The target is a PhnB-like domain-containing protein from Sphingomonadales. Its binding site comprises a helix, the segments flanking that helix and an adjoining stretch of strand.

Target sequence: MARDLRPCLWFAGEALEAAEHYVSVIPDSRIDDILRAPDGGVILVSFTLAGKPVMALNGNPTPGFVDACSMVVSCEGQAELDHVWDGLLAGGATKACGWLADRYGVAWQVVPDNLAELMDPSDAAASGRVLMAVQQMIKLDIATMEAARRGD

Starting minibinder, 77 residues: SKYAKEFEDYSSEEVFELVVKRYPEGVREALIEMIATGLLRPDPTSMSPEEFIELQMRRFKDEMLDVLEEELEKERQ

Predicted structure:
């Protein structure tokens, strides 16, 4: 028997709209199930994001979203990173260093899948150059981070 | 740091290059601490992204000057 753990995102009424939006943007994603009230209203959406289970709940009032809990998307290359960034950002707000708040207020970090390697502090000069580069970015640019690491 | 005025005209990059060349281990420890304390955290809501970027770069420079001060103090002991 495998244990199960999944985040549940609490929306006022946008749970299905949000889940459909996320699955349209993030690769390897799909809607799995929709629980509806007798009047047809959506209560709970079960969906998969990047192969991971997630739930979205409708309930009003909602406490809202905070940056203290964020969704991290690790992207394979710049084309995927740009696609995910642009999709999640639509109707939302940029922050810095790969952070954004989407149109529902959910906090996201859109990062390259080699971020840990780029930031590895075992080489202080390389790591510091990458950190300085990232601190000056809104959307992360992988080629710039890689060049910073190399010392270009 | 007490070196802030002396290095006022230096960029964050210039200070970093000077300090990491001489004191790479001290810089490494500072980088780990900066990452651990959320230096890559979201910008404050009351500040433009451009203002936040500038603030972050000044903080980075100040952290490098703190490393310099700490390392020079160790050498005097």
């Amino acid at each position: 028997m495998a244990r199960d753990l999944r985040p549940c995102l609490w929306f006022a009424g946008e749970a299905l709209e949000a889940a459909e939006h996320y699955v349209s943007v993030i690769p390897d994603s799909r809607i799995d199930d929709i629980l509806r009230a007798p009047d047809g209203g959506v209560i709970l959406v079960s969906f998969t994001l990047a192969g991971k289970p997630v739930m979205a709940l409708n309930g009003n009032p909602t406490p809202g979203f905070v940056d203290a809990c964020s969704m991290v998307v690790s992207c394979e290359g710049q084309a995927e990173l740009d696609h995910v960034w642009d999709g999640l950002l639509a109707g939302g707000a940029t922050k810095a260093c790969g952070w954004l708040a989407d149109r529902y207020g959910v906090a996201w970090q859109v990062v390259p899948d080699n971020l840990a390697e780029l930031m590895d502090p075992s080489d202080a000069a390389a790591s510091g150059r990458v950190l300085m580069a990232v601190q000056q970015m809104i959307k992360l640019d992988i080629a710039t981070m890689e060049a910073a690491r190399r010392g270009d | 740091s007490k070196y802030a005025k002396e290095f006022e005209d230096y960029s964050s990059e210039e200070v970093f290059e000077l300090v990491v060349k001489r004191y790479p281990e001290g810089v490494r420890e500072a980088l780990i601490e900066m990452i651990a304390t959320g230096l890559l955290r979201p910008d404050p809501t009351s500040m433009s992204p451009e203002e936040f970027i500038e603030l972050q770069m000044r903080r980075f420079k100040d952290e490098m000057l703190d490393v310099l001060e700490e390392e020079l103090e160790k050498e005097r002991q």

All structures and binding outcomes described here are computed, not measured.

In the starting design, binder helices 2 and 3 cover the target from M119 to M132, while helix 4 meets target A96 and the stretch from L131 to I138. The binder loop between helices 3 and 4 lies against target K95, C97 and W99. Each mutant is built on and compared with the template, the best design so far, which is initially the starting sequence.

R28H/F52Y, when placed in the template, is predicted to be unfavorable to binding. In helix 3, R28 rests against target P121, S122 and A124; histidine hydrogen-bonds to the P121 backbone but no longer reaches A124. In helix 4, tyrosine meets target A96 as F52 does. Either the shorter side chain at 28 or the added hydroxyl at 52 could be responsible.

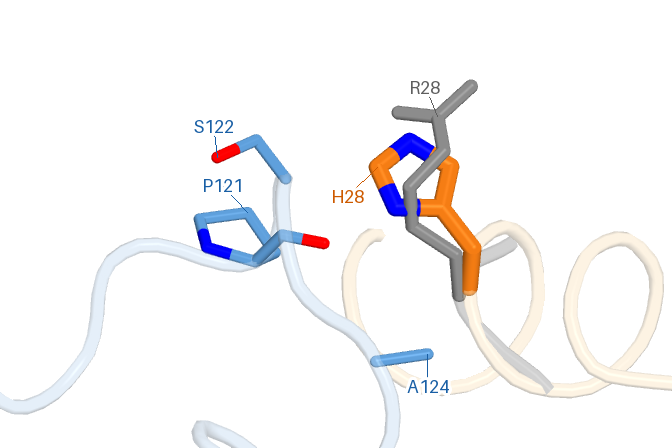
R28H beside target P121, S122 and A124, with the old side chain gray, the new one orange and target residues blue. These views use one predicted model apiece and draw its polar contacts as dashes; some don't hold up in repeat predictions, and the text doesn't count them.

As a result of L31F/L40A, predicted affinity decreases sharply. Loop residue L40 contacts target C97, L131 and V134 and forms a backbone hydrogen bond to W99, whereas alanine merely rests against W99. In helix 3, F31 trades target A124 and G128 for M119, P121 and L131, and binder I32, I35 and P42 lose contacts. Removing the hydrophobic bulk of L40 is a plausible cause, although this pair does not isolate it.

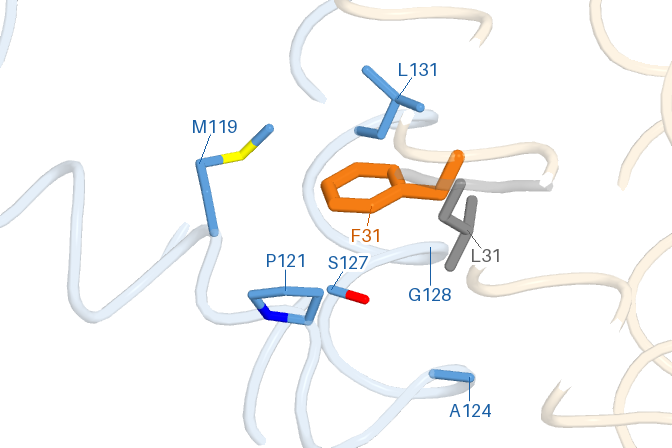
L31F among target M119, P121, A124, S127, G128 and L131.

In the L40N/M57H mutant, the modelled interaction with the target is greatly weakened. More polar side chains replace both L40 and helix 4 residue M57, which lies against target M132 and Q136. The complex cannot be modelled reliably, so a loss of hydrophobic packing is only an inference.

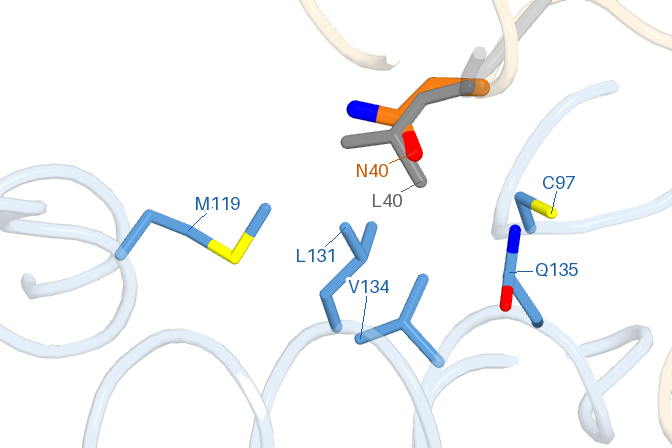
L40N with target C97, L131 and V134.

L39A/D43Q is predicted to favor binding, and this mutant becomes the template. In the binder loop, L39 only grazes target Q135, and D43 has no stable partner. Afterwards, A39 touches target L131 and hydrogen-bonds through its backbone to Q135, while Q43 lies against target K95 and forms a backbone-to-backbone hydrogen bond with it. Binder I35 loses target M119. Together, the mutations may let the loop's main chain settle closer to the target.

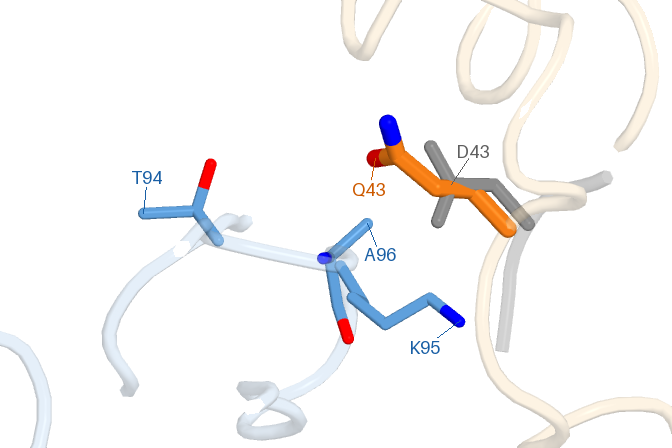
D43Q beside target T94, K95 and A96.

With F52Q/Q56I, computed affinity decreases. In helix 4, Q52 gives up the phenylalanine's contact with target A96, while I56 still meets target Q135. Binder R41 gains target W99, but the hydrogen bond from binder E13 to target Q136 disappears, as does some packing by binder A39 and P42. The cost cannot be assigned to either mutation alone.

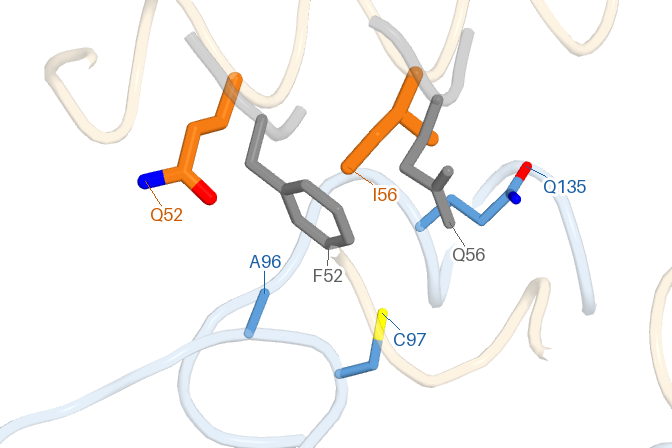
F52Q/Q56I with target A96, C97 and Q135.

In the R41M/Q43H mutant, the predicted interaction is weakened. Loop position 41 stays marginal, just brushing target W99. H43 still touches target K95 but lacks the backbone hydrogen bond, and binder A39 loses its hold on target L131 and Q135. The pair appears to unseat the loop.

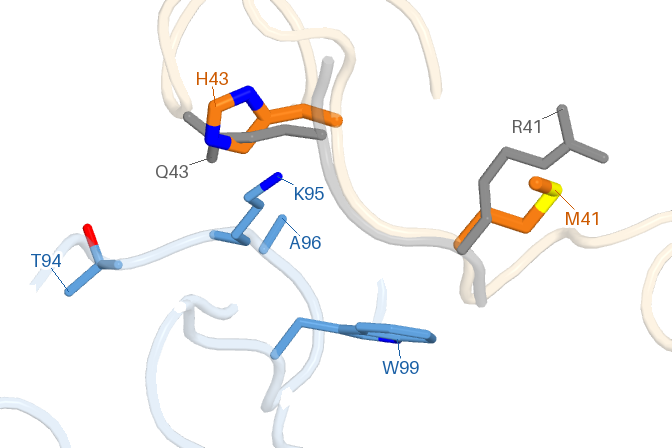
R41M/Q43H with target T94, K95, A96 and W99.

P49N, when placed in this template, seems inconsequential for predicted binding and is not retained. In helix 4, P49 touches target I138; asparagine keeps that contact, reaches K95 and hydrogen-bonds to T94. Binder Q56 also bonds to the target Q135 backbone. However, binder A39 and L40 lose their backbone hydrogen bonds, which may cancel these gains.

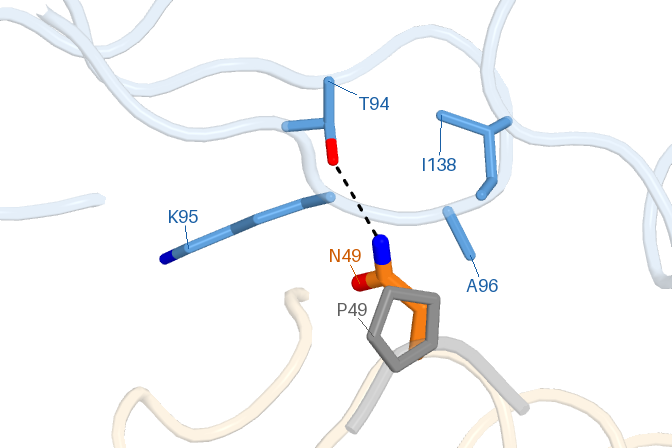
P49N beside target T94, K95 and I138.

As a result of R28D/P49Y, expected affinity falls steeply. In the template, R28 lies against target P121 and hydrogen-bonds to its backbone, and P49 meets target I138. An aspartate side chain cannot donate that bond, and tyrosine is much bulkier than proline, but no dependable model of the complex is available to test either explanation.

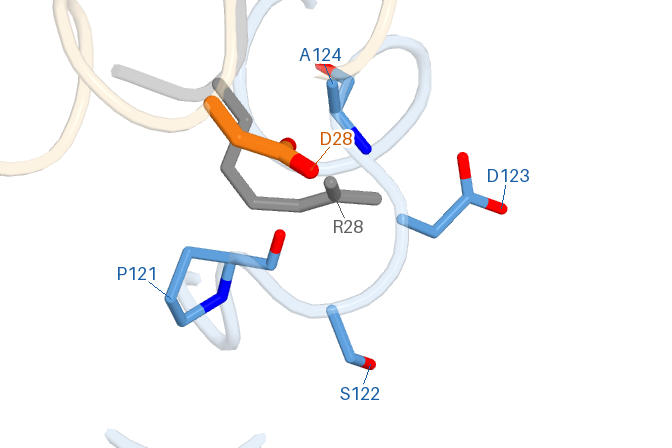
R28D with target P121, S122, D123 and A124.

In the Q43A mutant, the computed interaction is strengthened, and the mutation joins the template. Alanine preserves both the packing and the backbone hydrogen bond with target K95, suggesting that the long glutamine side chain is dispensable. Elsewhere, binder I53 gains target Q135 and binder F52 loses target A96. These shifts do not clearly explain the improvement.

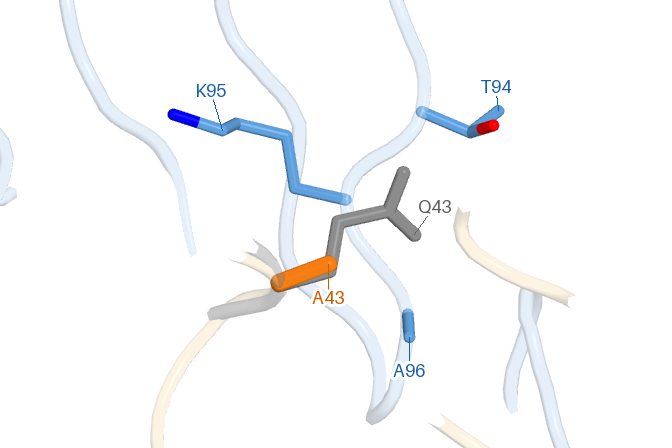
Q43A beside target T94, K95 and A96.

E50G appears neutral for modelled binding and is not kept. In helix 4, E50 only skims target I138, so glycine removes little from the interface.

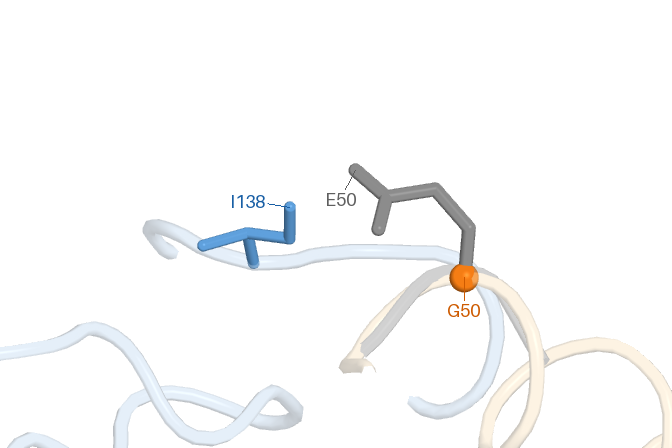
E50G near target I138.

With P42D, predicted affinity drops sharply. Loop residue P42 sits against target D67 and W99, whereas aspartate finds no lasting partner. Binder E13, A39 and A43 all lose hydrogen bonds to the target, although binder F52 regains target A96. Proline probably both shapes the loop and suits the tryptophan ring, and a carboxylate may be repelled by target D67.

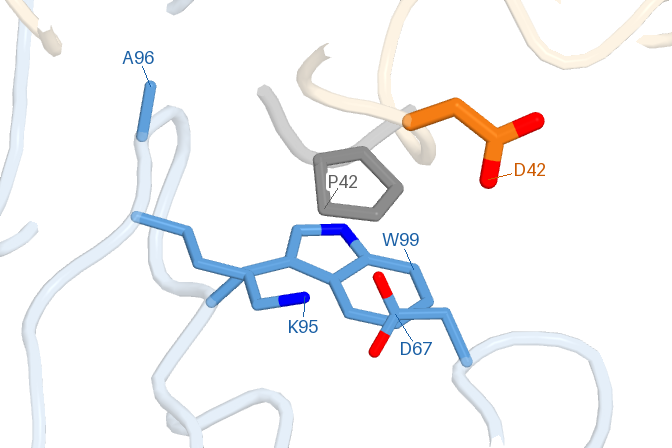
P42D with target D67, K95 and W99.

When P49N is made in the template that now carries A43, the modelled interaction is strengthened, and this mutant becomes the template. N49 keeps the proline's contact with target I138, adds T94 and K95, and hydrogen-bonds to both the side chain and the backbone of T94. Binder I53 loses target Q135, but this time the loop's backbone hydrogen bonds survive. The value of asparagine thus seems to depend on the neighboring loop.

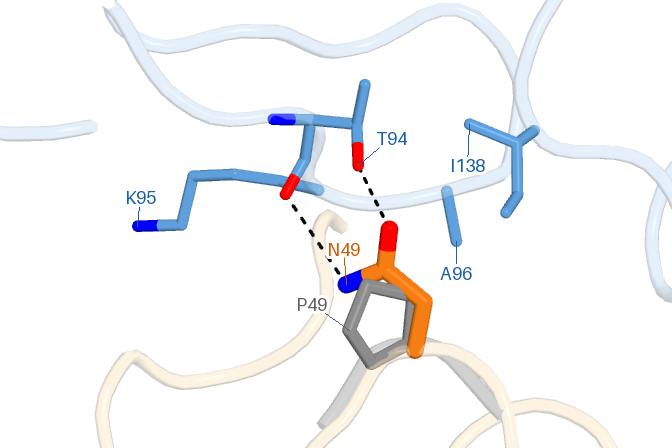
P49N with target T94, K95, A96 and I138.

K5E/M57K is predicted to be inconsequential for binding, and the template stands. Position 5, in helix 1, makes no stable target contact with either charge. K57 retains target Q136 but gives up the methionine's contact with M132, apparently at little cost.

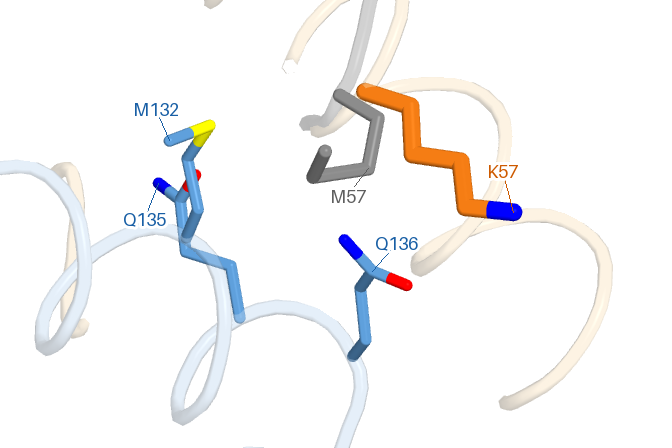
M57K beside target M132, Q135 and Q136.

After E17V, computed affinity holds, leaving the template unchanged. In helix 2, E17 scarcely reaches target R129, and valine has no consistent partner. The opposite charges seem to contribute little.

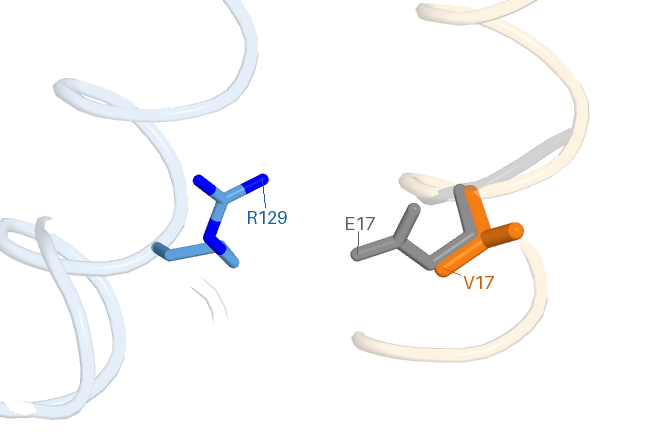
E17V near target R129.

In the R41Y mutant, the predicted interaction is weakened. Where arginine only brushes target C97 and W99, tyrosine packs against D67 and W99, and binder L40 gains target V134. Yet binder A43 loses both its packing and its backbone hydrogen bond with target K95, which probably matter more than the added aromatic contact.

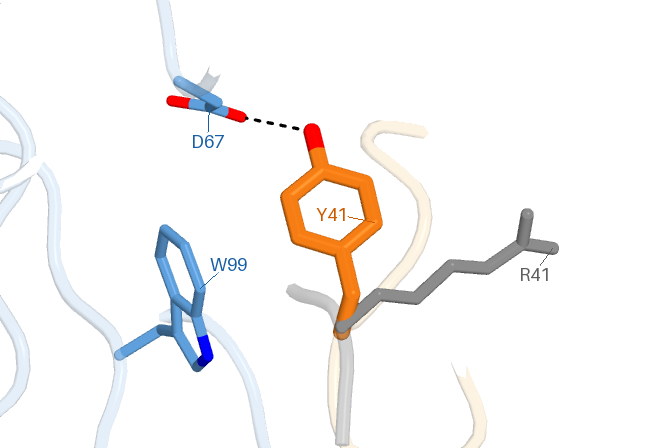
R41Y beside target D67 and W99.

M57R, when placed in the template, makes no clear difference to modelled binding and is not adopted. Arginine loses target M132 but stays against Q136 and adds a hydrogen bond to it. As with lysine, a long, flexible side chain appears sufficient here.

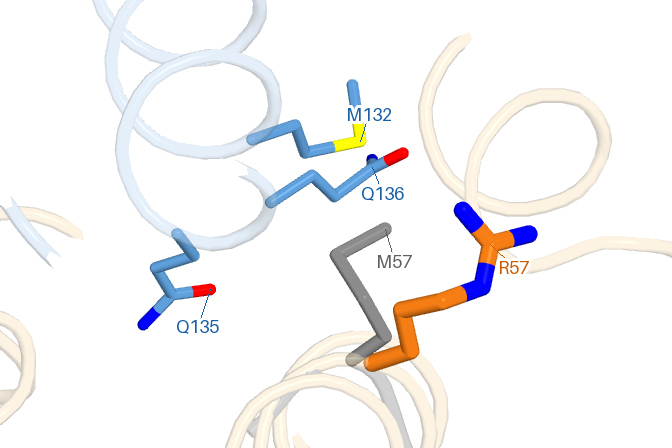
M57R beside target M132, Q135 and Q136.

With Q56R, expected affinity holds, and the template is kept. Arginine lies against target Q135 as glutamine does, and its charge finds no new partner.

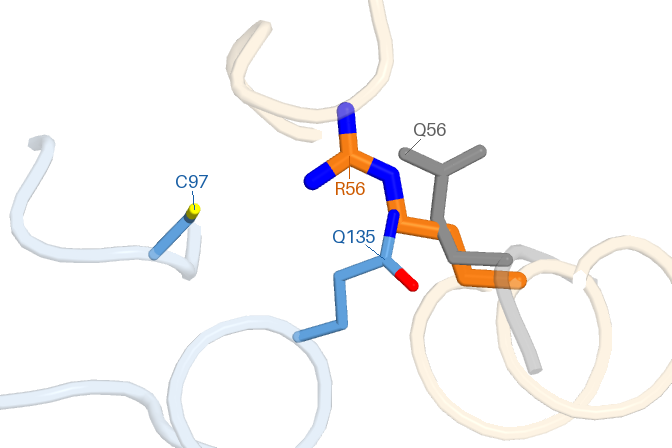
Q56R with target C97 and Q135.

In the L31F mutant, the computed interaction is preserved, and the template keeps leucine. The ring again exchanges target A124 and G128 for M119, P121 and L131 while retaining S127. Binder R28 gains a hydrogen bond to the target S122 backbone, and binder I35 reaches target L131. This tolerance points to L40A as the likelier liability in L31F/L40A, although the templates differ.

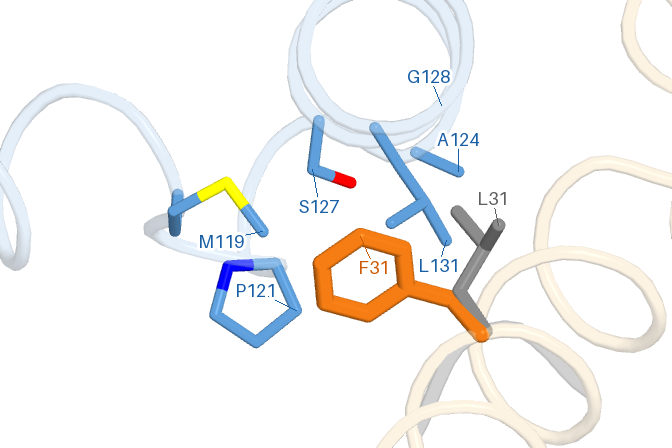
L31F among target M119, P121, A124, S127, G128 and L131.

F16H seems inconsequential for predicted binding and is not carried forward. In helix 2, histidine covers target A125, G128 and M132 as phenylalanine does and adds a hydrogen bond to the A124 backbone, while binder F60 gains target G128. The new bond may offset the ring's lower hydrophobicity.

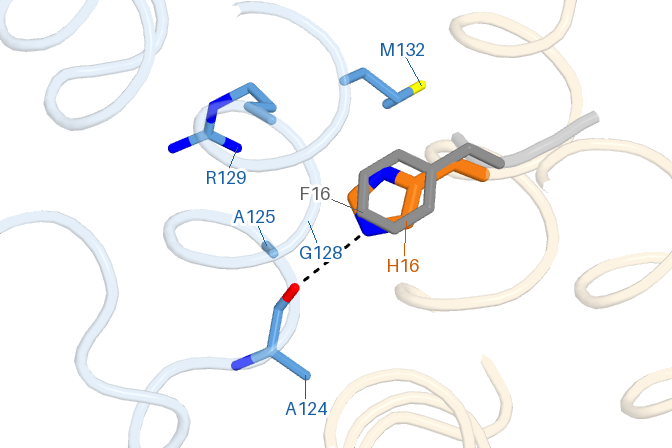
F16H with target A124, A125, G128 and M132.

The best design overall is L39A/D43A/P49N, which is predicted to bind far better than the starting design and has a confidently modelled interface.

Final sequence: SKYAKEFEDYSSEEVFELVVKRYPEGVREALIEMIATGALRPAPTSMSNEEFIELQMRRFKDEMLDVLEEELEKERQ

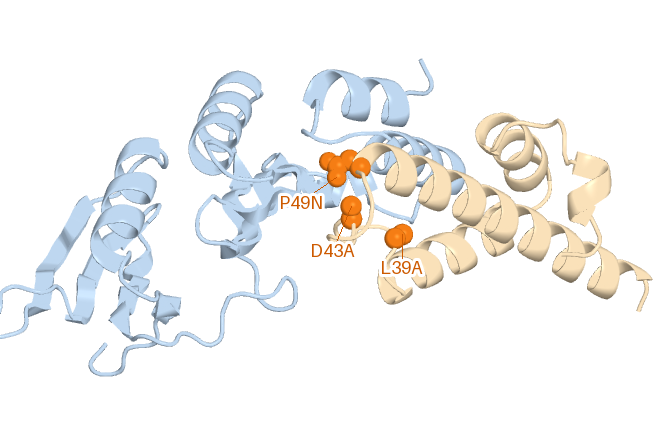
The final complex, with the target pale blue, the binder pale orange and side chains that differ from the start as orange spheres.

For this target, the predictions favor a binder loop whose backbone hydrogen-bonds to target Q135, W99 and K95 from positions 39, 40 and 43, respectively. The preferred loop has small alanines at 39 and 43, a hydrophobic leucine at 40 against target L131, and proline at 42 against target W99 and D67. With that loop in place, asparagine at 49 adds hydrogen bonds to target T94. Binder F16, V20, V27, L31 and F60 provide a nonpolar face for the target helix, supported by R28 at target P121 and F52 at target A96. Histidine at 16, phenylalanine at 31 and long basic side chains at 56 or 57 are tolerated without predicted gain. The predictions disfavor aspartate at 42 and tyrosine at 41, both of which cost the loop backbone bonding. On the evidence of paired mutations only, they also argue against a small or polar residue at 40, a shorter or acidic one at 28, and the combinations F52Q/Q56I and R41M/Q43H.